Nanobody substitutions against a putative pyridoxamine 5'-phosphate oxidase domain

The target is a Sphingobacteriaceae bacterium protein containing a putative pyridoxamine 5'-phosphate oxidase domain. Its site spans helices and loops, with a hydrophobic patch beside a polar, lysine-rich stretch.

Target sequence: MEPAITDFINDNKIATVCFITKEGKPYCINCFYLLDEENHVLMFKSSSGASHDEMVLPNANIAGTILPDSIDILKIKGIQFSGKILSKEDVDKFKLSSQYTKKYPFSLAMPGYIWGVLLERIKYTNNTLGFGNKTIWNLSDEKK

Starting nanobody (VHH): EVQLVESGGGLVQAGGSLRLSCVASGITIEDDILAWYRQPPGNERDWVATILEEGTYYADSVKGRFTVSRDNAKNTLYLQMNSLEPEDTATYYCWDVDESIWGQGTLVTVSS

Co-folded model of the target and the binder:
């Protein structure tokens, strides 16, 4: 994953994460995230009442966006991402709860579960590098 | 076998103190993120305190009264509870975040 993408992700805190409910409808949340750069996982905590498996059983596809904490209209930056929600076994295997709690220790006070998205594609837009400048990352390119 | 075992619970009068222990076996807790939770009678399990390498964190309701610590040589997590109130009555659990395991709990009853 390109350093410009990882730097942007690590410099910001809030993502919009969108998934398909059991009823087949899109549902979006705003969440504090953390990137596991080595495993290409974006993790977050959600207080939804559905179990991990119930929320994603019919469709594991995830999309989302990350914007900077402050917006300069002359220097627009942002990420659009897509990927798949991880199983509970993979959440435990990658120790996402430990990683997330280390970054956000007070998160243990909040109800909910740690979720992970295996990132498959990222589009990074950065107009400070030229009008319409975009960087594309695909997970398929990392497995070579 | 990996286990966490809490002890030190009991009956205490309001204003009193207790020290809870959580002894780990089958794992080493030295680098782990460890937490205390409590479940008041008839209520859900609530977060109390967390200890990790960088420091300690507390729920607002216990801040200044409770202190979490660990002794890596004894593989033990502690919760020092001072100035106890009846609202502190609960079963107290230790939780190892890294291993995703709970202790069995120890009951604390604070009488008015």
């Amino acid at each position: 994953m390109e350093p410009a993408i990882t730097d942007f992700i690590n410099d910001n805190k809030i993502a919009t994460v969108c998934f398909i409910t059991k009823e087949g409808k899109p549902y979006c949340i705003n969440c504090f995230y953390l990137l596991d750069e080595e495993n290409h996982v974006l993790m977050f905590k959600s207080s939804s009442g559905a179990s991990h498996d119930e929320m994603v059983l019919p469709n594991a596809n995830i999309a989302g966006t990350i914007l900077p904490d402050s917006i300069d209209i002359l220097k627009i930056k942002g990420i659009q991402f897509s990927g798949k929600i991880l199983s509970k076994e993979d959440v435990d295997k990658f120790k996402l709860s430990s990683q997330y709690t280390k970054k956000y220790p007070f998160s243990l006070a909040m109800p909910g579960y740690i979720w992970g998205v295996l990132l498959e594609r990222i589009k990074y837009t950065n107009n400070t590098l030229g009008f319409g400048n975009k960087t594309i990352w695909n997970l398929s390119d990392e497995k070579k | 076998e990996v286990q966490l075992v809490e002890s030190g619970g009991g009956l205490v009068q309001a204003g009193g103190s207790l020290r809870l222990s959580c002894v780990a076996s089958g794992i080493t807790i030295e680098d782990d993120i460890l937490a205390w939770y409590r479940q008041p009678p008839g209520n859900e399990r609530d977060w109390v305190a967390t200890i990790l390498e960088e420091g300690t964190y507390y729920a607002d309701s216990v801040k200044g009264r409770f202190t979490v610590s660990r002794d890596n040589a004894k593989n033990t997590l502690y919760l020092q509870m001072n100035s106890l109130e009846p609202e502190d009555t609960a079963t107290y659990y230790c939780w190892d975040v890294d291993e995703s395991i709970w202790g069995q709990g120890t009951l604390v009853t604070v009488s008015s």

All structures and outcomes here are computed predictions, not laboratory measurements. Numbering is sequential along each chain and follows no antibody scheme.

Initially, binder Trp47, Thr50 and Tyr57 cover the target's hydrophobic patch of Pro105, Phe106, Leu108 and Ala109, while binder Tyr37 hydrogen-bonds to the Leu108 backbone. Binder Ile33, Leu52 and Val97 lie along target Ser97, Ser98, Thr101 and Lys102, and binder Asp98 hydrogen-bonds to target Lys95 and Ser98. Each mutant is built from the best design so far and compared with it.

Mutant 1 combines Tyr57Trp in CDR2 with Ser100Asp in CDR3. The tyrosine rests on target Pro105 and Phe106, and the serine grazes target Asp92. Predicted binding is greatly reduced, and no reliable pose emerges. The larger ring may fit poorly, or the new carboxylate may repel Asp92.

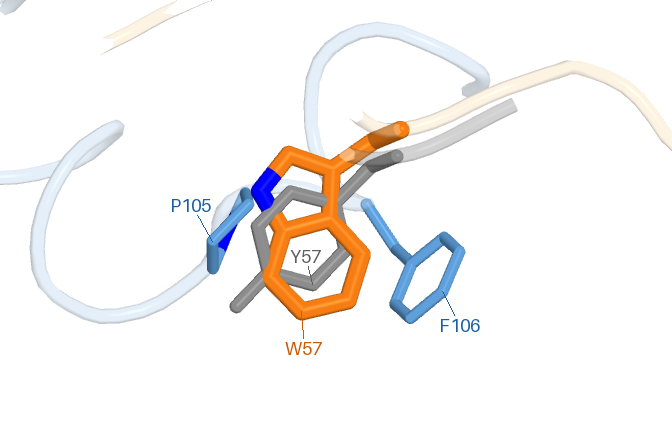
Tyr57Trp beside target Pro105 and Phe106, with the old side chain gray, the new one orange and target residues blue. Throughout, dashed lines are the polar contacts of just the one model drawn; the description keeps to bonds found in a majority of the models.

Mutant 2, Ser100Gly, removes the side chain that grazes target Asp92. The result is a predicted loss. Glycine makes no lasting contact, and binder Val97 leaves target Ser98, perhaps because CDR3 becomes more flexible.

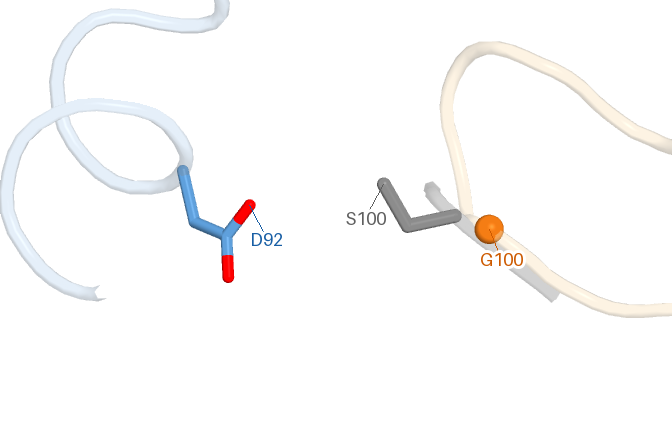
Ser100Gly near target Asp92.

Mutant 3 pairs Ile33Val in CDR1 with Thr50Asn in CDR2. The isoleucine touches target Ser98, Thr101 and Lys102, and the threonine touches target Leu108. Predicted binding is improved, and both substitutions are kept. Those contacts persist, and Asn50 adds a hydrogen bond to the target's Pro105 backbone. Binder Val97 now reaches Leu108, while binder Asp98 packs against target Lys95 and bonds to the Ser98 backbone. The amide's new bond is a plausible cause, though the smaller valine may also contribute.

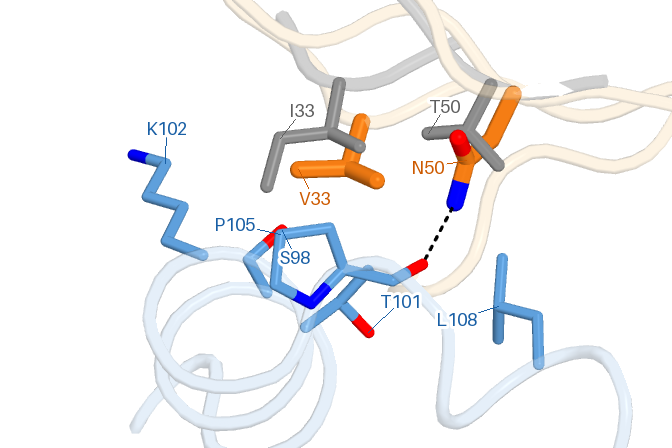
Ile33Val and Thr50Asn with target Ser98, Thr101, Lys102, Pro105 and Leu108.

Mutant 4, Leu52Ile, moves the branch point of a CDR2 side chain lying against target Lys102. Predicted binding is essentially unchanged, so leucine stays. Isoleucine additionally reaches target Thr101 and Pro105, but binder Ser100 loses a hydrogen bond to target Lys88, which may offset the broader packing.

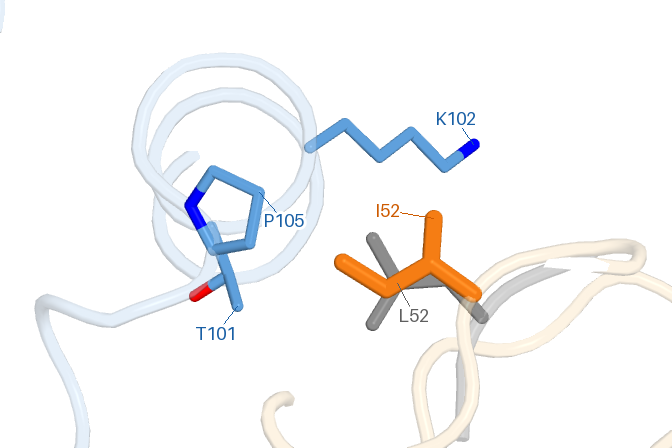
Leu52Ile with target Thr101, Lys102 and Pro105.

Mutant 5 carries Val97Tyr and Ser100Asp in CDR3. The valine meets target Ser97, Ser98 and Leu108, and the serine bonds to target Lys88. A large predicted loss follows, with no dependable placement of the binder. Tyrosine may be too bulky here, although Ser100Asp, shared with mutant 1, is also suspect.

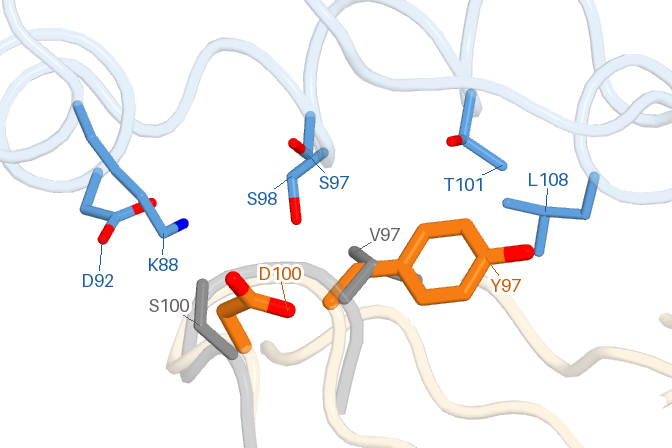
Val97Tyr and Ser100Asp laid onto the earlier design's pose, near target Lys88, Asp92, Ser97, Ser98 and Leu108.

Mutant 6 makes Leu52Gln and Tyr58Leu in CDR2, where the leucine contacts target Lys102 and the tyrosine brushes target Phe106. Predicted binding stays level, and neither is kept. Gln52 shifts to target Pro105, and Leu58 has no stable contact. Binder Glu99 gains a salt bridge to target Lys95, while binder Val33 and Asp98 lose contacts with target Ser98, so the changes may cancel.

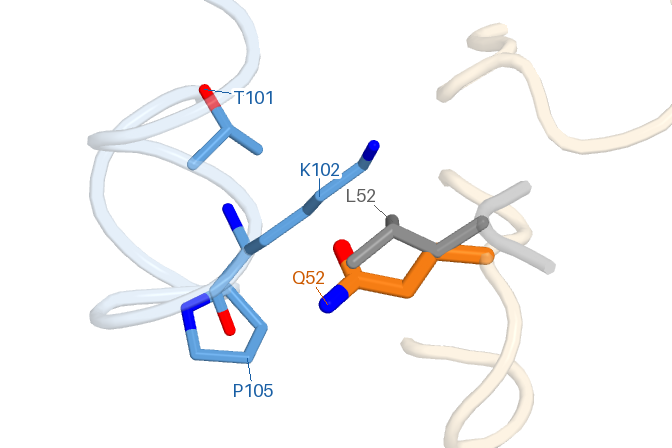
Leu52Gln with target Thr101, Lys102 and Pro105.

Mutant 7 joins Leu34Met in CDR1 to Leu52Ile. Leu34 has no persistent target contact, and Leu52 touches target Lys102. This brings a predicted gain, and both are carried forward. Ile52 spans target Thr101, Lys102 and Pro105. Target Lys95 gains a salt bridge from binder Glu99 and a backbone hydrogen bond from binder Asp98, although some packing by binder Val33, Val97 and Asp98 is lost. Since Leu52Ile alone is neutral, Met34 appears to matter, alone or with Ile52. It does not engage the target either, so it may act through the nanobody's internal packing.

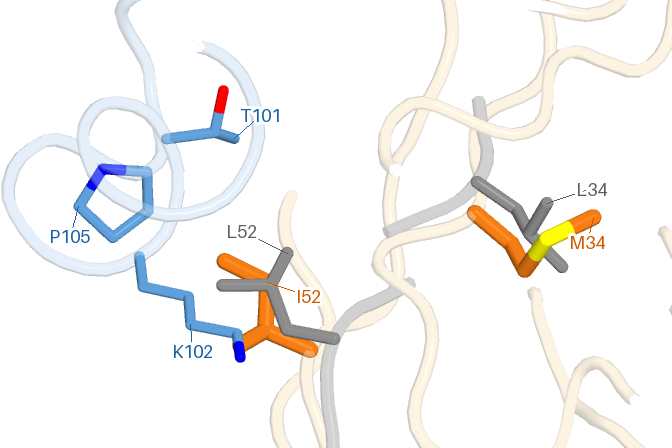
Leu52Ile and Leu34Met with target Thr101, Lys102 and Pro105.

Mutant 8 introduces Asn50Gln and Ile52Glu. The asparagine bonds to the target's Pro105 backbone and touches Leu108, while the isoleucine covers target Thr101, Lys102 and Pro105. Predicted binding is sharply reduced, leaving the pose uncertain. The longer amide may miss the backbone bond, and glutamate may bury a charge against nonpolar atoms.

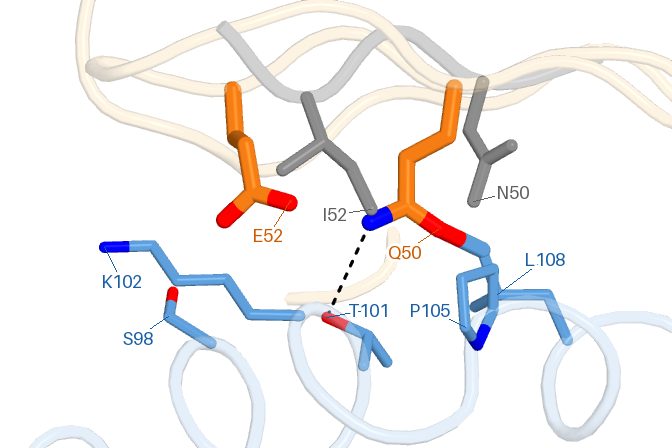
Asn50Gln and Ile52Glu with target Thr101, Lys102, Pro105 and Leu108.

Mutant 9 restores two starting residues through Val33Ile and Ile52Leu. Both current side chains touch target Thr101 and Lys102, and Ile52 also meets Pro105. Predicted binding is reduced. Ile33 adds target Ser98, but Leu52 holds only Pro105, so lost packing on the helix may be responsible.

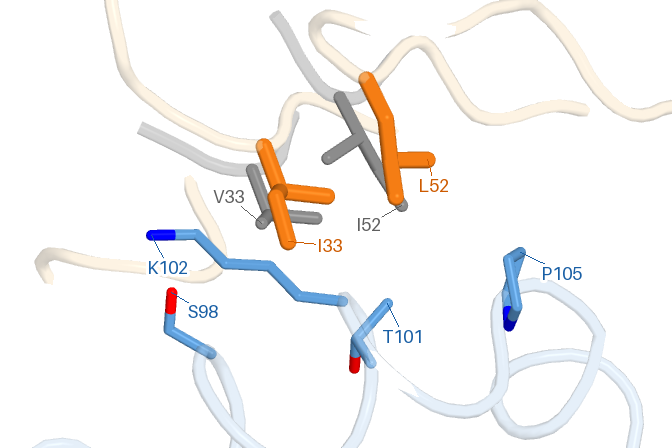
Val33Ile and Ile52Leu with target Ser98, Thr101, Lys102 and Pro105.

Mutant 10, Ser100Asn, replaces a serine that at this stage only skims target Asp92. Predicted binding is improved, making this the best design so far. Asn100 packs against Asp92 and hydrogen-bonds to it, although binder Asp98 loses its backbone bond to target Lys95. The longer, neutral side chain probably brings a hydrogen-bond donor within reach of the carboxylate.

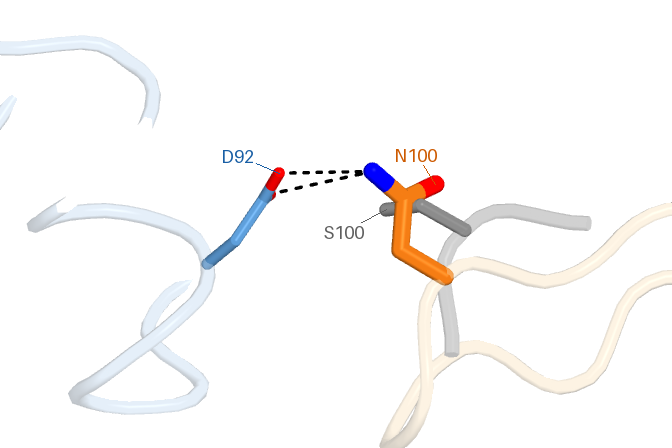
Ser100Asn beside target Asp92.

Mutant 11 combines Ile52Tyr with Tyr57Phe. The isoleucine lies on target Thr101, Lys102 and Pro105, and the tyrosine on target Pro105 and Phe106. There is a predicted loss. Phe57 retains the ring's contacts, whereas Tyr52 keeps only Lys102 and binder Asn100 stops packing on target Asp92. This suggests a poorer fit at position 52, without excluding a role for the missing hydroxyl at 57.

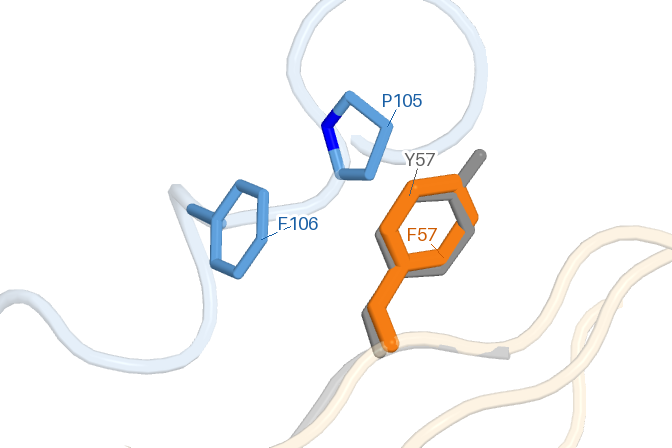
Tyr57Phe against target Pro105 and Phe106.

Mutant 12 makes Val33Leu and Asn100Phe. The valine now sits against target Ser98, Thr101 and Lys102, and the asparagine bonds to target Asp92. The predicted loss is large, with no trustworthy pose. Leucine may crowd the helix, and a phenyl ring cannot supply the hydrogen bond, but their effects are not separated.

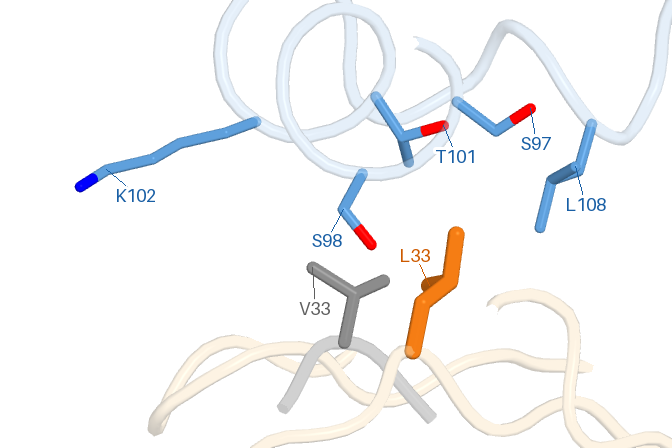
Val33Leu with target Ser97, Ser98, Thr101, Lys102 and Leu108.

Mutant 13, Glu30Lys, reverses a CDR1 charge that has no regular target partner. Predicted binding is about the same, and glutamate stays. Lysine finds no partner either, consistent with a position outside the interface.

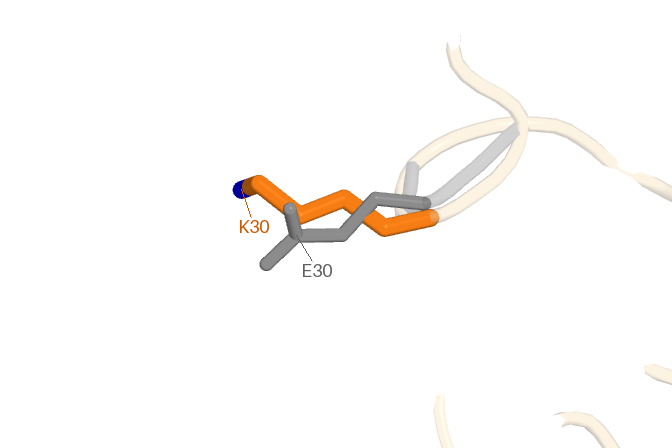
Glu30Lys, with no target residue close enough to draw.

Mutant 14, Glu99Asp, shortens the CDR3 side chain that forms a salt bridge with target Lys95. Predicted binding hardly moves, and the substitution is not kept. Aspartate only brushes Lys95, suggesting that the bridge contributes little.

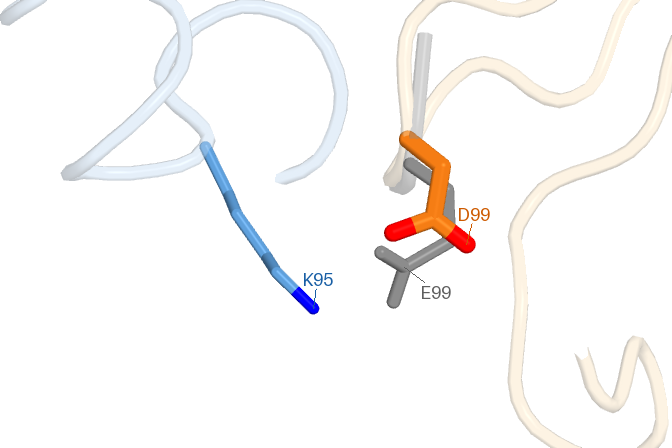
Glu99Asp near target Lys95.

Mutant 15, Val33Gln, alters the residue resting on target Ser98, Thr101 and Lys102. Predicted binding is greatly reduced, and the binder has no well-defined pose. A longer, polar side chain probably cannot fit where compact valine meets the helix.

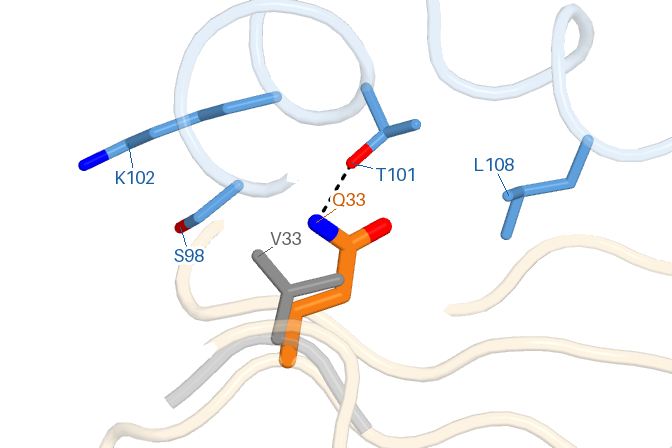
Val33Gln with target Ser98, Thr101, Lys102 and Leu108.

Mutant 16 pairs Ala35Thr in CDR1 with Ile52Val. The alanine grazes target Leu108, and the isoleucine spans target Thr101, Lys102 and Pro105. The pair gives a predicted loss. Thr35 packs against Leu108, but Val52 reaches only Lys102, so shortening it may cost more than the threonine adds.

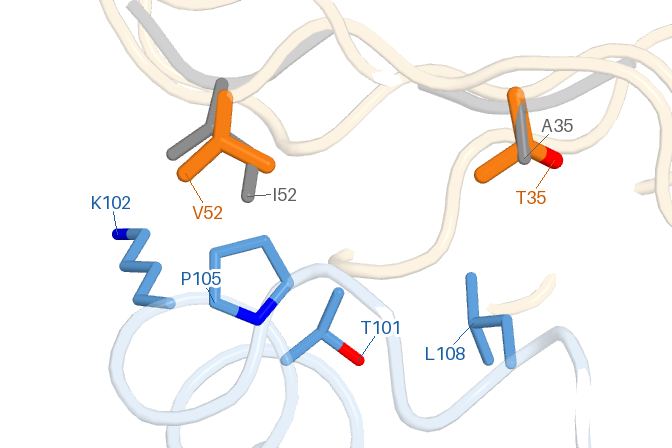
Ile52Val and Ala35Thr with target Thr101, Lys102, Pro105 and Leu108.

Mutant 17 carries Val33Tyr and Tyr57Met. The valine contacts target Ser98, Thr101 and Lys102, and the tyrosine covers target Pro105 and Phe106. Predicted binding is severely reduced, with no convincing pose. A ring at 33 may clash with the helix, and methionine at 57 may be a poor replacement for a flat aromatic face.

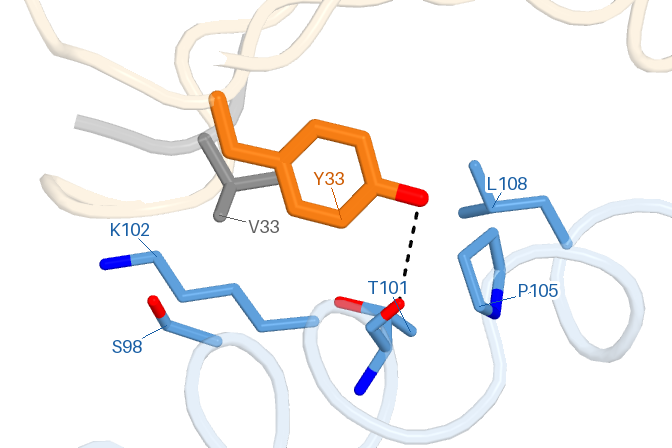
Val33Tyr with target Ser98, Thr101, Lys102, Pro105 and Leu108.

The best design overall is mutant 10, carrying Ile33Val, Leu34Met, Thr50Asn, Leu52Ile and Ser100Asn. Its predicted binding is greatly improved over the start, and its interface is modelled with confidence.

Final sequence: EVQLVESGGGLVQAGGSLRLSCVASGITIEDDVMAWYRQPPGNERDWVANIIEEGTYYADSVKGRFTVSRDNAKNTLYLQMNSLEPEDTATYYCWDVDENIWGQGTLVTVSS

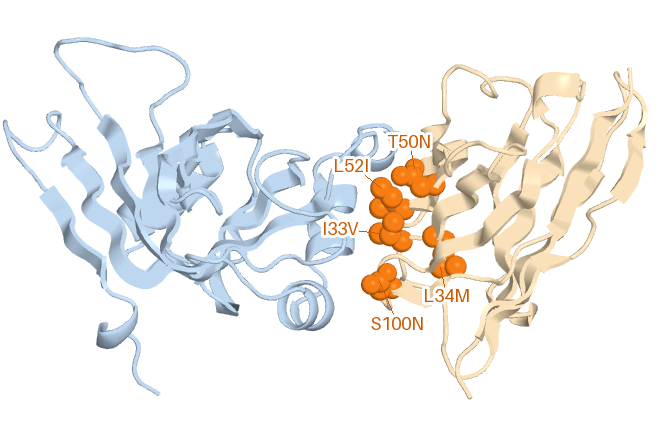
The final complex, with the target pale blue, the binder pale orange and side chains that differ from the start as orange spheres.

For this target, the predictions favor compact, branched hydrophobic side chains against the helix bearing Ser98, Thr101 and Lys102: valine at binder positions 33 and 97, and isoleucine at 52, accompanied by Met34. Binder aromatics Trp47 and Tyr57 cover the hydrophobic patch, although Trp47 is never varied and Tyr57 never alone. Asparagine is favored at binder position 50, facing the target's Pro105 backbone, and at 100, facing target Asp92. Binder Asp98 holds target Ser98, while the charge at binder position 30 and the salt bridge from 99 seem to matter little.

The predictions argue most directly against glutamine at binder position 33 and glycine at 100. Paired substitutions also caution against leucine or tyrosine at 33, glutamine at 50, glutamate, tyrosine or valine at 52, replacing Tyr57, tyrosine at 97, and aspartate or phenylalanine at 100.